Student: What chemical problem does this site on the DUF1499 domain-containing protein from Gammaproteobacteria pose?

Tutor: Much of it is loop, with aromatic and other greasy side chains set among backbone groups and charged residues. A binder has to cover the greasy surfaces while providing partners for the polar groups it buries.

Student: The target sequence is: MTWPLLRACLIVLLSCAATKTMADERLKPCPESPNCVSSLASGDEHRIAPMSYGGDRATARLRLLAVLSQFENTEIIEDTERYLRVTVTSAVLRFIDDVTFFFDDEKALIQMRSASRSGYYDFGANRRRLEGIRQLYEQQ

The starting binder is: DEEEELEELLVQAEILLKKIFSIEDDEDEEEKRQYAITFLRLLSILLENDIDKEEAIKEMKKFIKFLEEIIEKAKR

This is the structural model for those sequences.
Amino acid sequence: MTWPLLRACLIVLLSCAATKTMADERLKPCPESPNCVSSLASGDEHRIAPMSYGGDRATARLRLLAVLSQFENTEIIEDTERYLRVTVTSAVLRFIDDVTFFFDDEKALIQMRSASRSGYYDFGANRRRLEGIRQLYEQQ
Amino acid sequence: DEEEELEELLVQAEILLKKIFSIEDDEDEEEKRQYAITFLRLLSILLENDIDKEEAIKEMKKFIKFLEEIIEKAKR
């Protein structure tokens, strides 16, 4: 199979999987594969700490958007008062990871999830991404 | 040196993937595709310098161990 056909097949498969989750009001659970991290997960292999915010949600949202703008190949695909969804696409082979943030006012936390659309193992990419975002967010 | 170790681990992962793909079992074709996609992601990460060499070696050893377990499970 030629490379262009392989890329087309991967894009179609990723698009189909993504469309089933667009309406979720909260972060969906991680699958069993180790290419997903979530602040709502209970298992160590998937768990990551949320970010906290003081002040109001609108200020926290703008701060997070400013942090996200520092990352290349990141596209905001949904932006509401309580929910941010972005895709991160690798430069060379165009692998897509979905990154979701939910502003949980009751706890003053930004709940977050980062998961790969394809493959089984991400070599720590999703965790490194969220920890990098946290580091920049907390510096501001 | 770390670059030589990375190259050796990449060759090892490729060999293991070829062995997995030689196992004739139509029910495993989706899993084989995901393992191949995983290897391509590793190459992408290395080409984009997303990870330092020491961390890459650590993660590759985990992936290699996973591939070895798949091959051993198939022998049963």
């Amino acid at each position: 199979m030629t490379w262009p056909l392989l890329r087309a097949c991967l894009i179609v498969l990723l698009s189909c999987a993504a469309t089933k989750t667009m309406a979720d009001e909260r972060l969906k659970p991680c699958p069993e594969s180790p290419n997903c991290v979530s602040s709502l997960a209970s298992g160590d292999e998937h768990r990551i700490a949320p970010m906290s915010y003081g002040g109001d949600r609108a200020t926290a949202r703008l701060r997070l958007l400013a942090v996200l703008s520092q990352f290349e190949n990141t596209e905001i695909i949904e932006d509401t008062e309580r929910y941010l969804r972005v895709t991160v696409t690798s430069a060379v082979l165009r692998f897509i990871d979905d990154v979701t943030f939910f502003f949980d006012d009751e706890k003053a936390l930004i709940q977050m999830r980062s998961a790969s659309r394809s493959g089984y193992y991400d070599f720590g990419a999703n965790r490194r991404r969220l920890e990098g975002i946290r580091q920049l967010y907390e510096q501001q | 040196d770390e670059e030589e170790e990375l190259e050796e681990l990449l060759v090892q992962a490729e060999i293991l993937l070829k062995k997995i793909f030689s196992i004739e079992d139509d029910e495993d074709e989706e899993e084989k595709r995901q393992y191949a996609i995983t290897f391509l992601r590793l190459l992408s990460i290395l080409l984009e310098n997303d990870i330092d060499k020491e961390e890459a070696i650590k993660e590759m050893k985990k992936f290699i161990k996973f591939l070895e377990e798949i091959i051993e499970k198939a022998k049963r």

Tutor: The binder lays its second helix across the site, with its third alongside. Every structure and outcome here is computed, and none has been confirmed by experiment. Each candidate mutates the binder and is compared with the running best, initially this starting design.

Student: What happens with Ile37→Met and Arg41→His?

Tutor: The candidate is predicted to bind far worse. On the second helix, Ile37 lies against the target's Phe95, Ser118 and Gly119. Arg41 touches the target's Phe95 and Asp122, forms a salt bridge with Asp97 and hydrogen-bonds to Ser116. The mutant has no reliable predicted placement, and either change could be responsible.

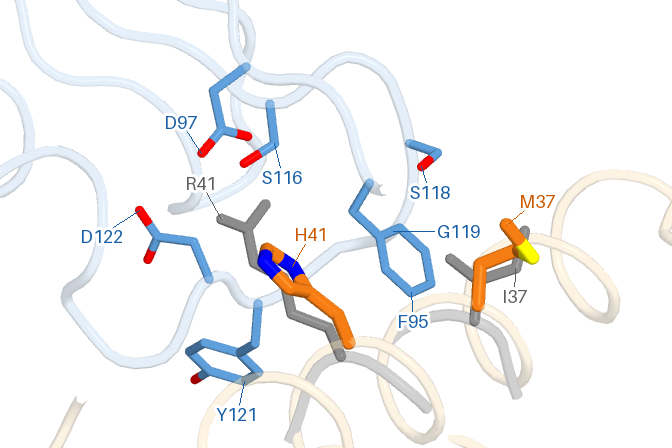
Arg41→His and Ile37→Met near the target's Phe95, Asp97 and Ser116, with old side chains gray, new ones orange and target residues blue. Only one of the repeated predictions is pictured each time, with dashes for its possible hydrogen bonds; the text goes by what most predictions agree on, which may be fewer bonds.

Student: And Phe66→Val, on the third helix?

Tutor: It is predicted to be tolerated, with little change. Phe66 rests against the target's Tyr120, which the smaller valine only grazes. That ring contact seems to contribute little, and the running best stays.

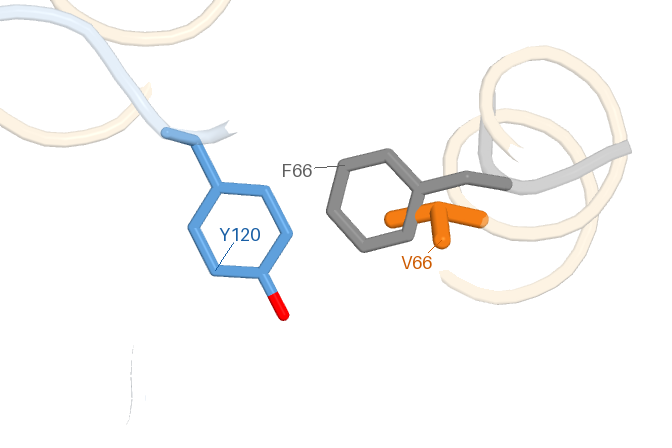
Phe66→Val beside the target's Tyr120.

Student: What about Arg41→Gly?

Tutor: Predicted affinity falls sharply, and the binder's position becomes uncertain. Glycine has no side chain to reach the target's Asp97 or Ser116 or to cover Phe95. It also tends to loosen helices, which may add to the loss.

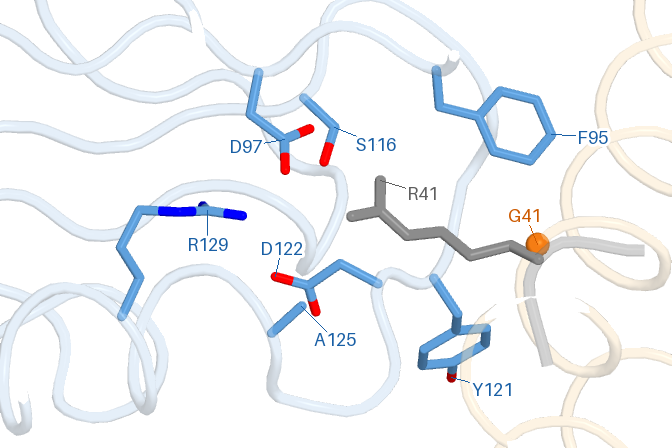
Arg41→Gly with the target's Phe95, Asp97, Ser116 and Asp122.

Student: How does Arg41→His do alone?

Tutor: It is predicted to be very damaging, again without a dependable binding arrangement. Histidine is shorter and mostly neutral, so it probably cannot replace the salt bridge to the target's Asp97. This mutation is enough to account for the earlier pair's result, leaving Met37's effect unknown.

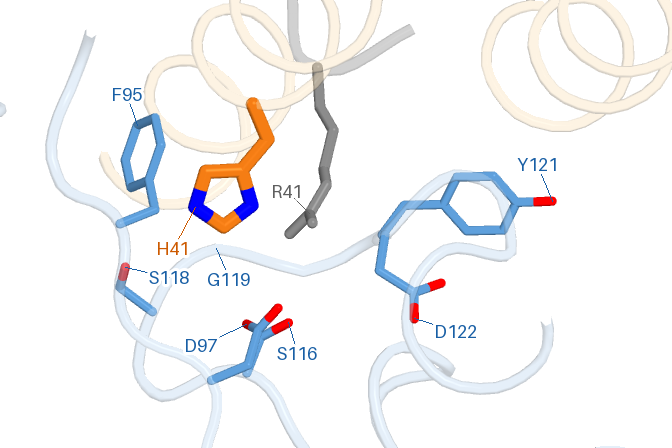
Arg41→His with the target's Phe95, Asp97, Ser116 and Asp122.

Student: Suppose Thr38→Tyr comes with Arg41→Gln.

Tutor: Predicted affinity is far lower, and no clear complex emerges. The binder's Thr38 hydrogen-bonds to the backbone of the target's Tyr120 and Tyr121 and touches Tyr121 and Phe123. Tyrosine may be too bulky for that close approach, while glutamine lacks arginine's charge. The two effects cannot be separated.

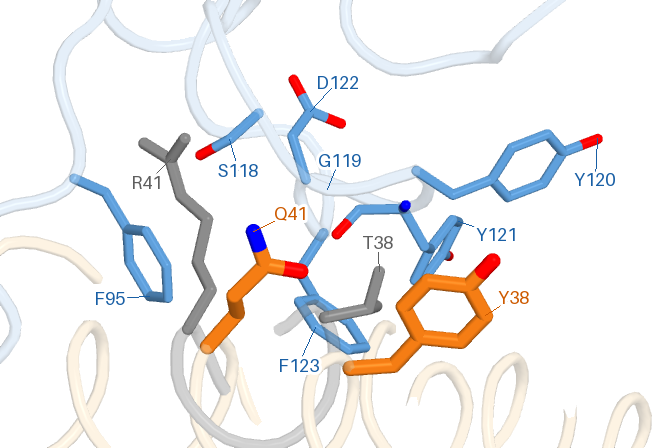
Arg41→Gln and Thr38→Tyr near the target's Phe95, Tyr120, Tyr121 and Phe123.

Student: What of Ser44→Asn with Lys62→Arg?

Tutor: The pair is predicted to bind worse. On the second helix, Asn44 keeps serine's contacts with the target's Leu93 and Phe95 and adds a hydrogen bond to the Leu93 backbone. On the third, Arg62 loses lysine's contact with the target's Tyr121. Either that loss or the cost of burying an amide might outweigh the new bond.

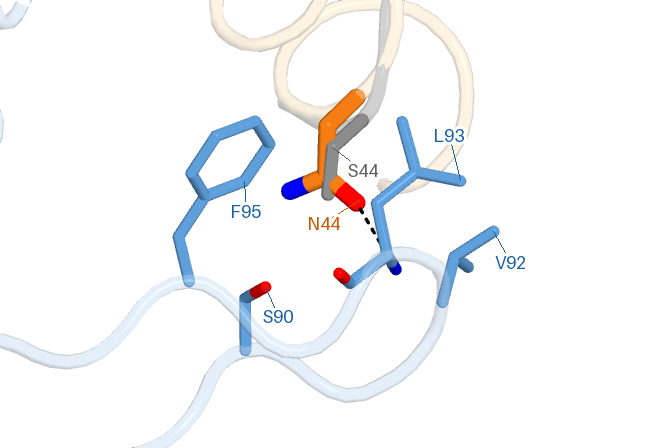
Ser44→Asn near the target's Leu93 and Phe95.

Student: How about Leu40→Asn and Glu59→Phe?

Tutor: Predicted affinity falls. The binder's Leu40 covers part of the target's Phe95, whereas asparagine only brushes it and Leu93. Phe59 keeps glutamate's contact with the target's Phe123 but loses its hydrogen bond and contact with Tyr121, which the binder's Phe66 now touches. Either mutation could be costly.

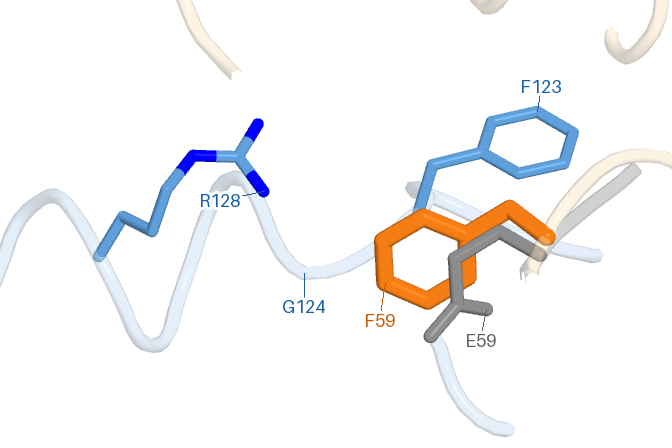
Glu59→Phe near the target's Phe123, Gly124 and Arg128, with the old binder superimposed on the new pose.

Student: And Ile37→Phe with Leu40→Val?

Tutor: This candidate is predicted to bind much worse, with no trustworthy placement. Both original residues meet the target's Phe95. A ring at 37 might crowd the target's Ser118 and Gly119, and valine is shorter than leucine and less suited to helices. Staying hydrophobic apparently is not enough.

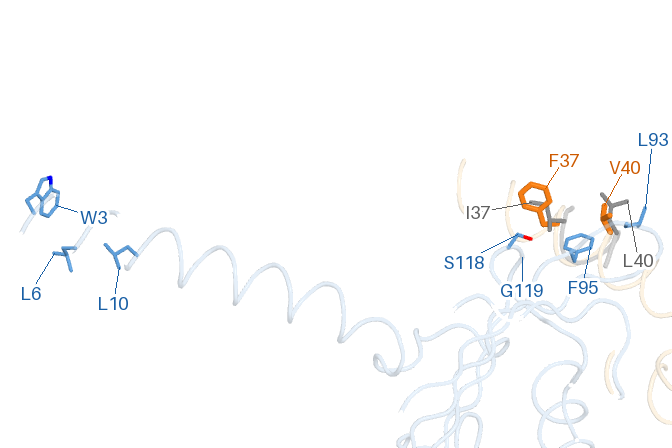
Ile37→Phe and Leu40→Val with the target's Leu93, Phe95, Ser118 and Gly119.

Student: What do Arg41→Asn and Ile45→Leu do?

Tutor: Predicted affinity is lower. Asn41 still touches the target's Phe95 but loses Asp97, Ser116 and Asp122. Leu45, one helical turn along, keeps isoleucine's contact with the target's Phe123 and adds Ala125, while the binder's Glu55 gains a salt bridge to the target's Arg128. Losing arginine is the likelier cause, given the single mutations there, although this complex keeps a defined arrangement.

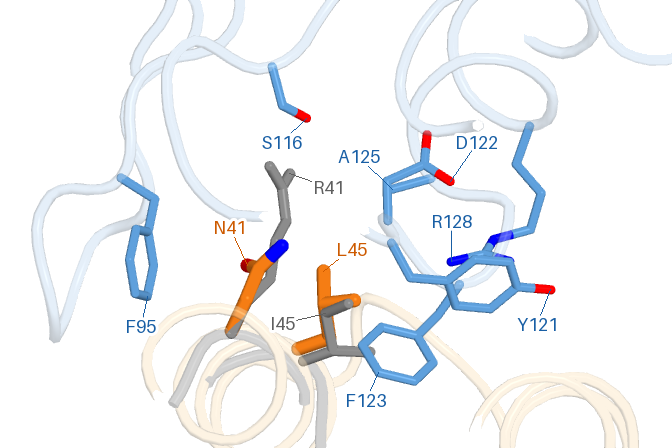
Arg41→Asn and Ile45→Leu near the target's Phe95, Ser116, Phe123 and Ala125.

Student: And Ile45→Asn?

Tutor: Predicted affinity drops steeply, and the binder has no settled position. Isoleucine offers a hydrocarbon surface to the target's Phe123. A polar amide is probably a poor partner for that ring.

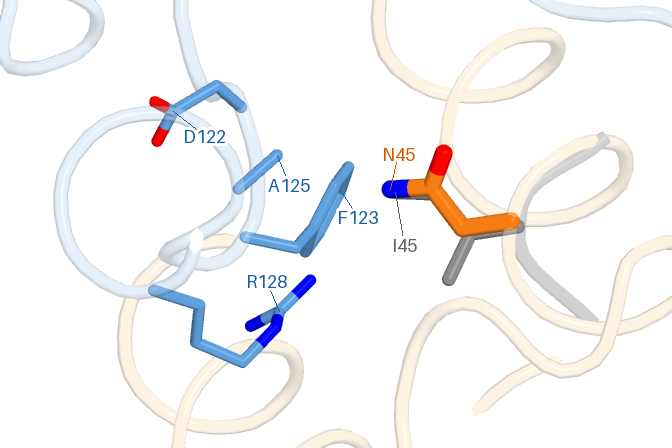
Ile45→Asn near the target's Phe123, Ala125 and Arg128.

Student: What about Thr38→Ser?

Tutor: It is predicted to bind far better and becomes the running best. Serine keeps the hydrogen bonds to the backbone of the target's Tyr120 and Tyr121 and still touches Tyr121, but no longer Phe123. Those contacts alone do not explain the gain. Perhaps removing the methyl group lets the loop settle more comfortably against the helix.

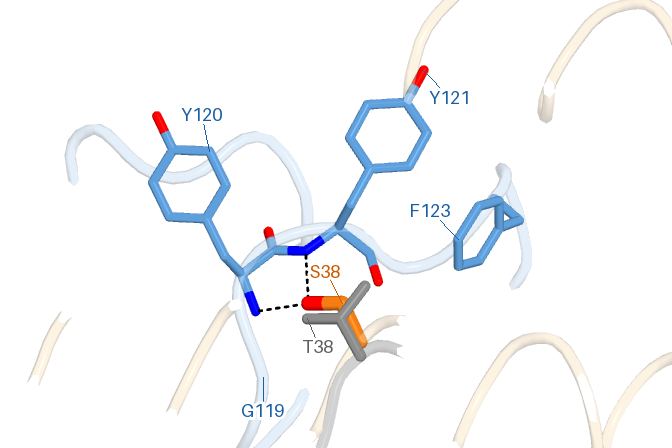
Thr38→Ser beside the target's Gly119, Tyr120, Tyr121 and Phe123.

Student: With Ser38 carried forward, what does Tyr35→His do?

Tutor: It is predicted to be damaging. Both rings, on the second helix, lie against the target's Tyr120, so no lost partner explains it. The smaller, more polar histidine may cover that tyrosine less well.

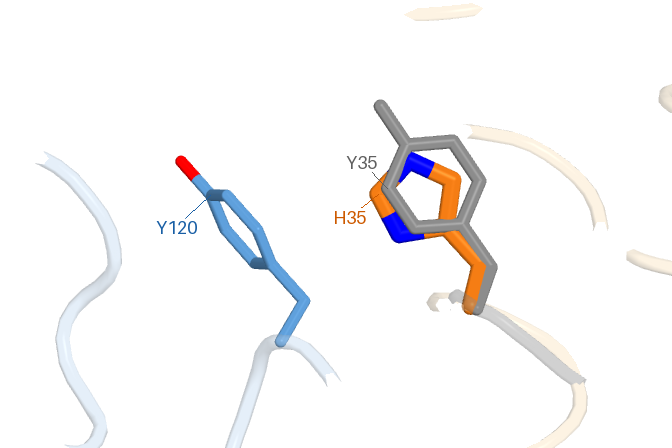
Tyr35→His beside the target's Tyr120, with the old binder superimposed on the new pose.

Student: How do Glu59→Gln and Lys62→Tyr fare?

Tutor: Predicted affinity is lower. In the running best, Glu59 touches only the target's Phe123. Glutamine keeps that contact and adds a hydrogen bond to the target's Tyr121, which Tyr62 touches just as lysine does. The contacts do not account for the decline.

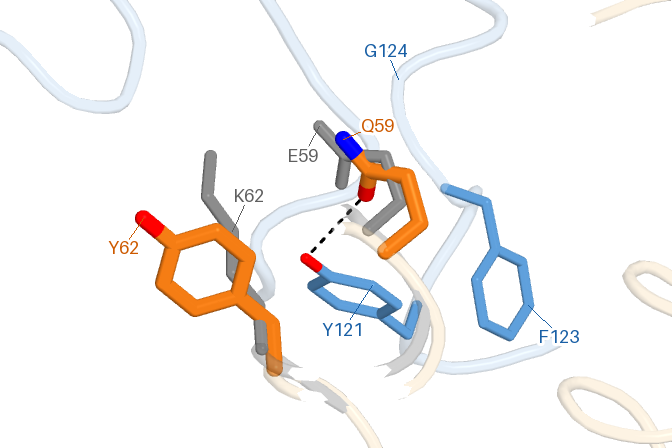
Glu59→Gln and Lys62→Tyr near the target's Tyr121, Phe123 and Gly124.

Student: And Glu59→Arg with Phe66→Glu?

Tutor: Predicted affinity is about the same, so the running best stays. Arg59 still touches the target's Phe123, hydrogen-bonds to its backbone and reaches Gly124, but brings positive charge near the target's Arg128. Glu66 trades the target's Tyr120 for a contact and hydrogen bond with Tyr121. Gains and costs may cancel.

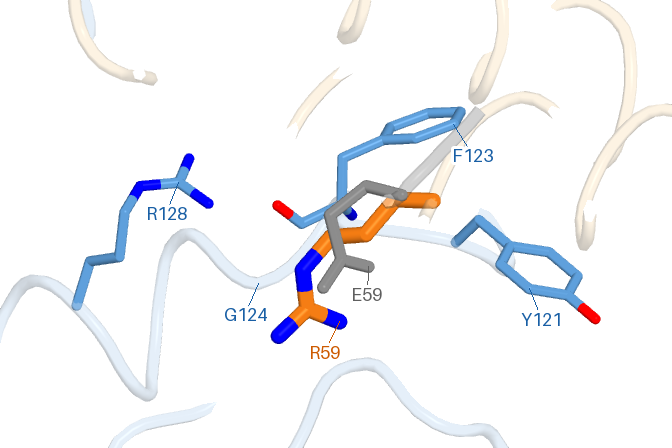
Glu59→Arg near the target's Phe123, Gly124 and Arg128.

Student: What happens with Glu55→Trp?

Tutor: The candidate is predicted to bind far worse. In the running best, Glu55 on the third helix lies against the target's Arg128 and forms a salt bridge with it. Tryptophan gives up both and touches the target's Gly124 instead. The lost charge pairing is a plausible cause, though bulk may also matter.

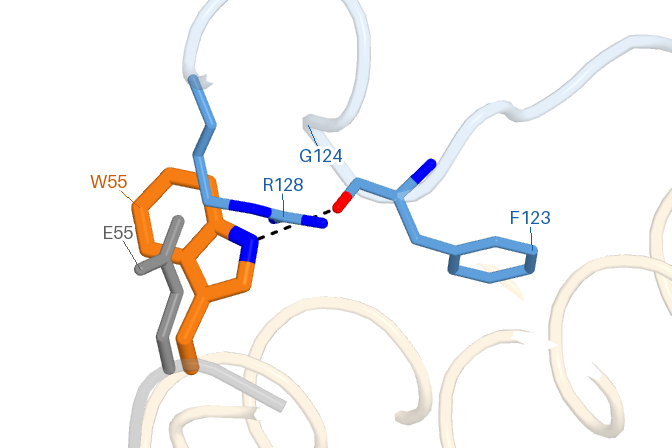
Glu55→Trp near the target's Phe123, Gly124 and Arg128.

Student: What about Leu6→Ile with Ile45→Leu?

Tutor: The pair is predicted to be advantageous and becomes the running best. Position 6, on the first helix, has no lasting contact with the target before or after, and Leu45 meets the target's Phe123 as isoleucine does. Leucine might fit the ring better or steady the helix, but the contacts do not show why, and neither mutation can take the credit alone.

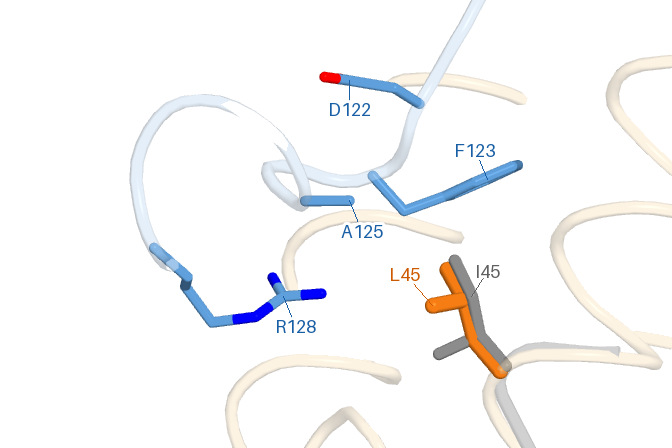
Ile45→Leu near the target's Phe123, Ala125 and Arg128.

Student: With those two carried forward, how do Ile15→Asn and Phe66→Tyr do?

Tutor: They are predicted to be tolerated, with essentially no change, and are not kept. Position 15, on the first helix, makes no consistent target contact with either side chain. Tyr66 shifts from the target's Tyr120 to its Pro34 and Tyr121, again suggesting that position 66 is permissive.

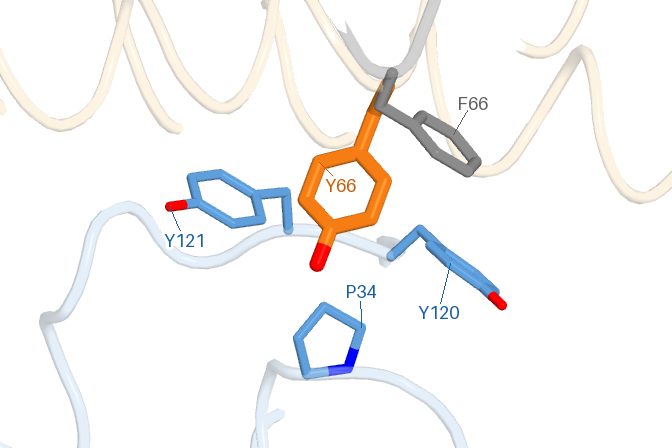
Phe66→Tyr with the target's Pro34, Tyr120 and Tyr121.

Student: Which design is best overall?

Tutor: The one carrying Leu6→Ile, Thr38→Ser and Ile45→Leu. It is predicted to bind far better than the starting design, and its interface is modelled with confidence.

Its sequence is: DEEEEIEELLVQAEILLKKIFSIEDDEDEEEKRQYAISFLRLLSLLLENDIDKEEAIKEMKKFIKFLEEIIEKAKR

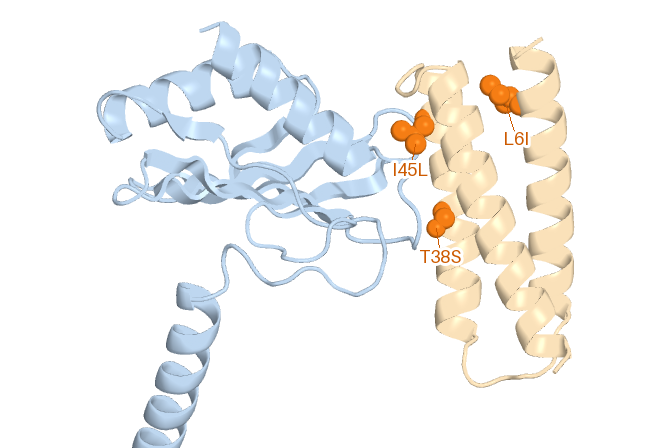
The whole final complex, with the target pale blue, the binder pale orange and the side chains that differ from the start as orange spheres.

Student: So what does this target want from a binder?

Tutor: The predictions favor a second helix that combines greasy cover with well-placed polar groups. They favor arginine at binder position 41, reaching the target's Asp97 and Ser116, and a small hydroxyl side chain, serine, at 38 against the backbone of the target's Tyr120 and Tyr121. Position 45 suits an aliphatic residue against the target's Phe123, and 35 suits tyrosine over histidine against Tyr120. On the third helix, they favor glutamate at 55, paired with the target's Arg128.

The binder's Ile37 and Leu40 seem worth keeping beside the target's Phe95, though they change only in pairs. Gln34 and Glu48 supply hydrogen bonds to the target's backbone but are untested, while position 66 accepts varied side chains.

The predictions argue against shortening and neutralizing Arg41, putting a polar amide at 45 or replacing Glu55 with a bulky ring. They also caution against prizing extra hydrogen bonds, since several candidates gain one without any rise in predicted affinity.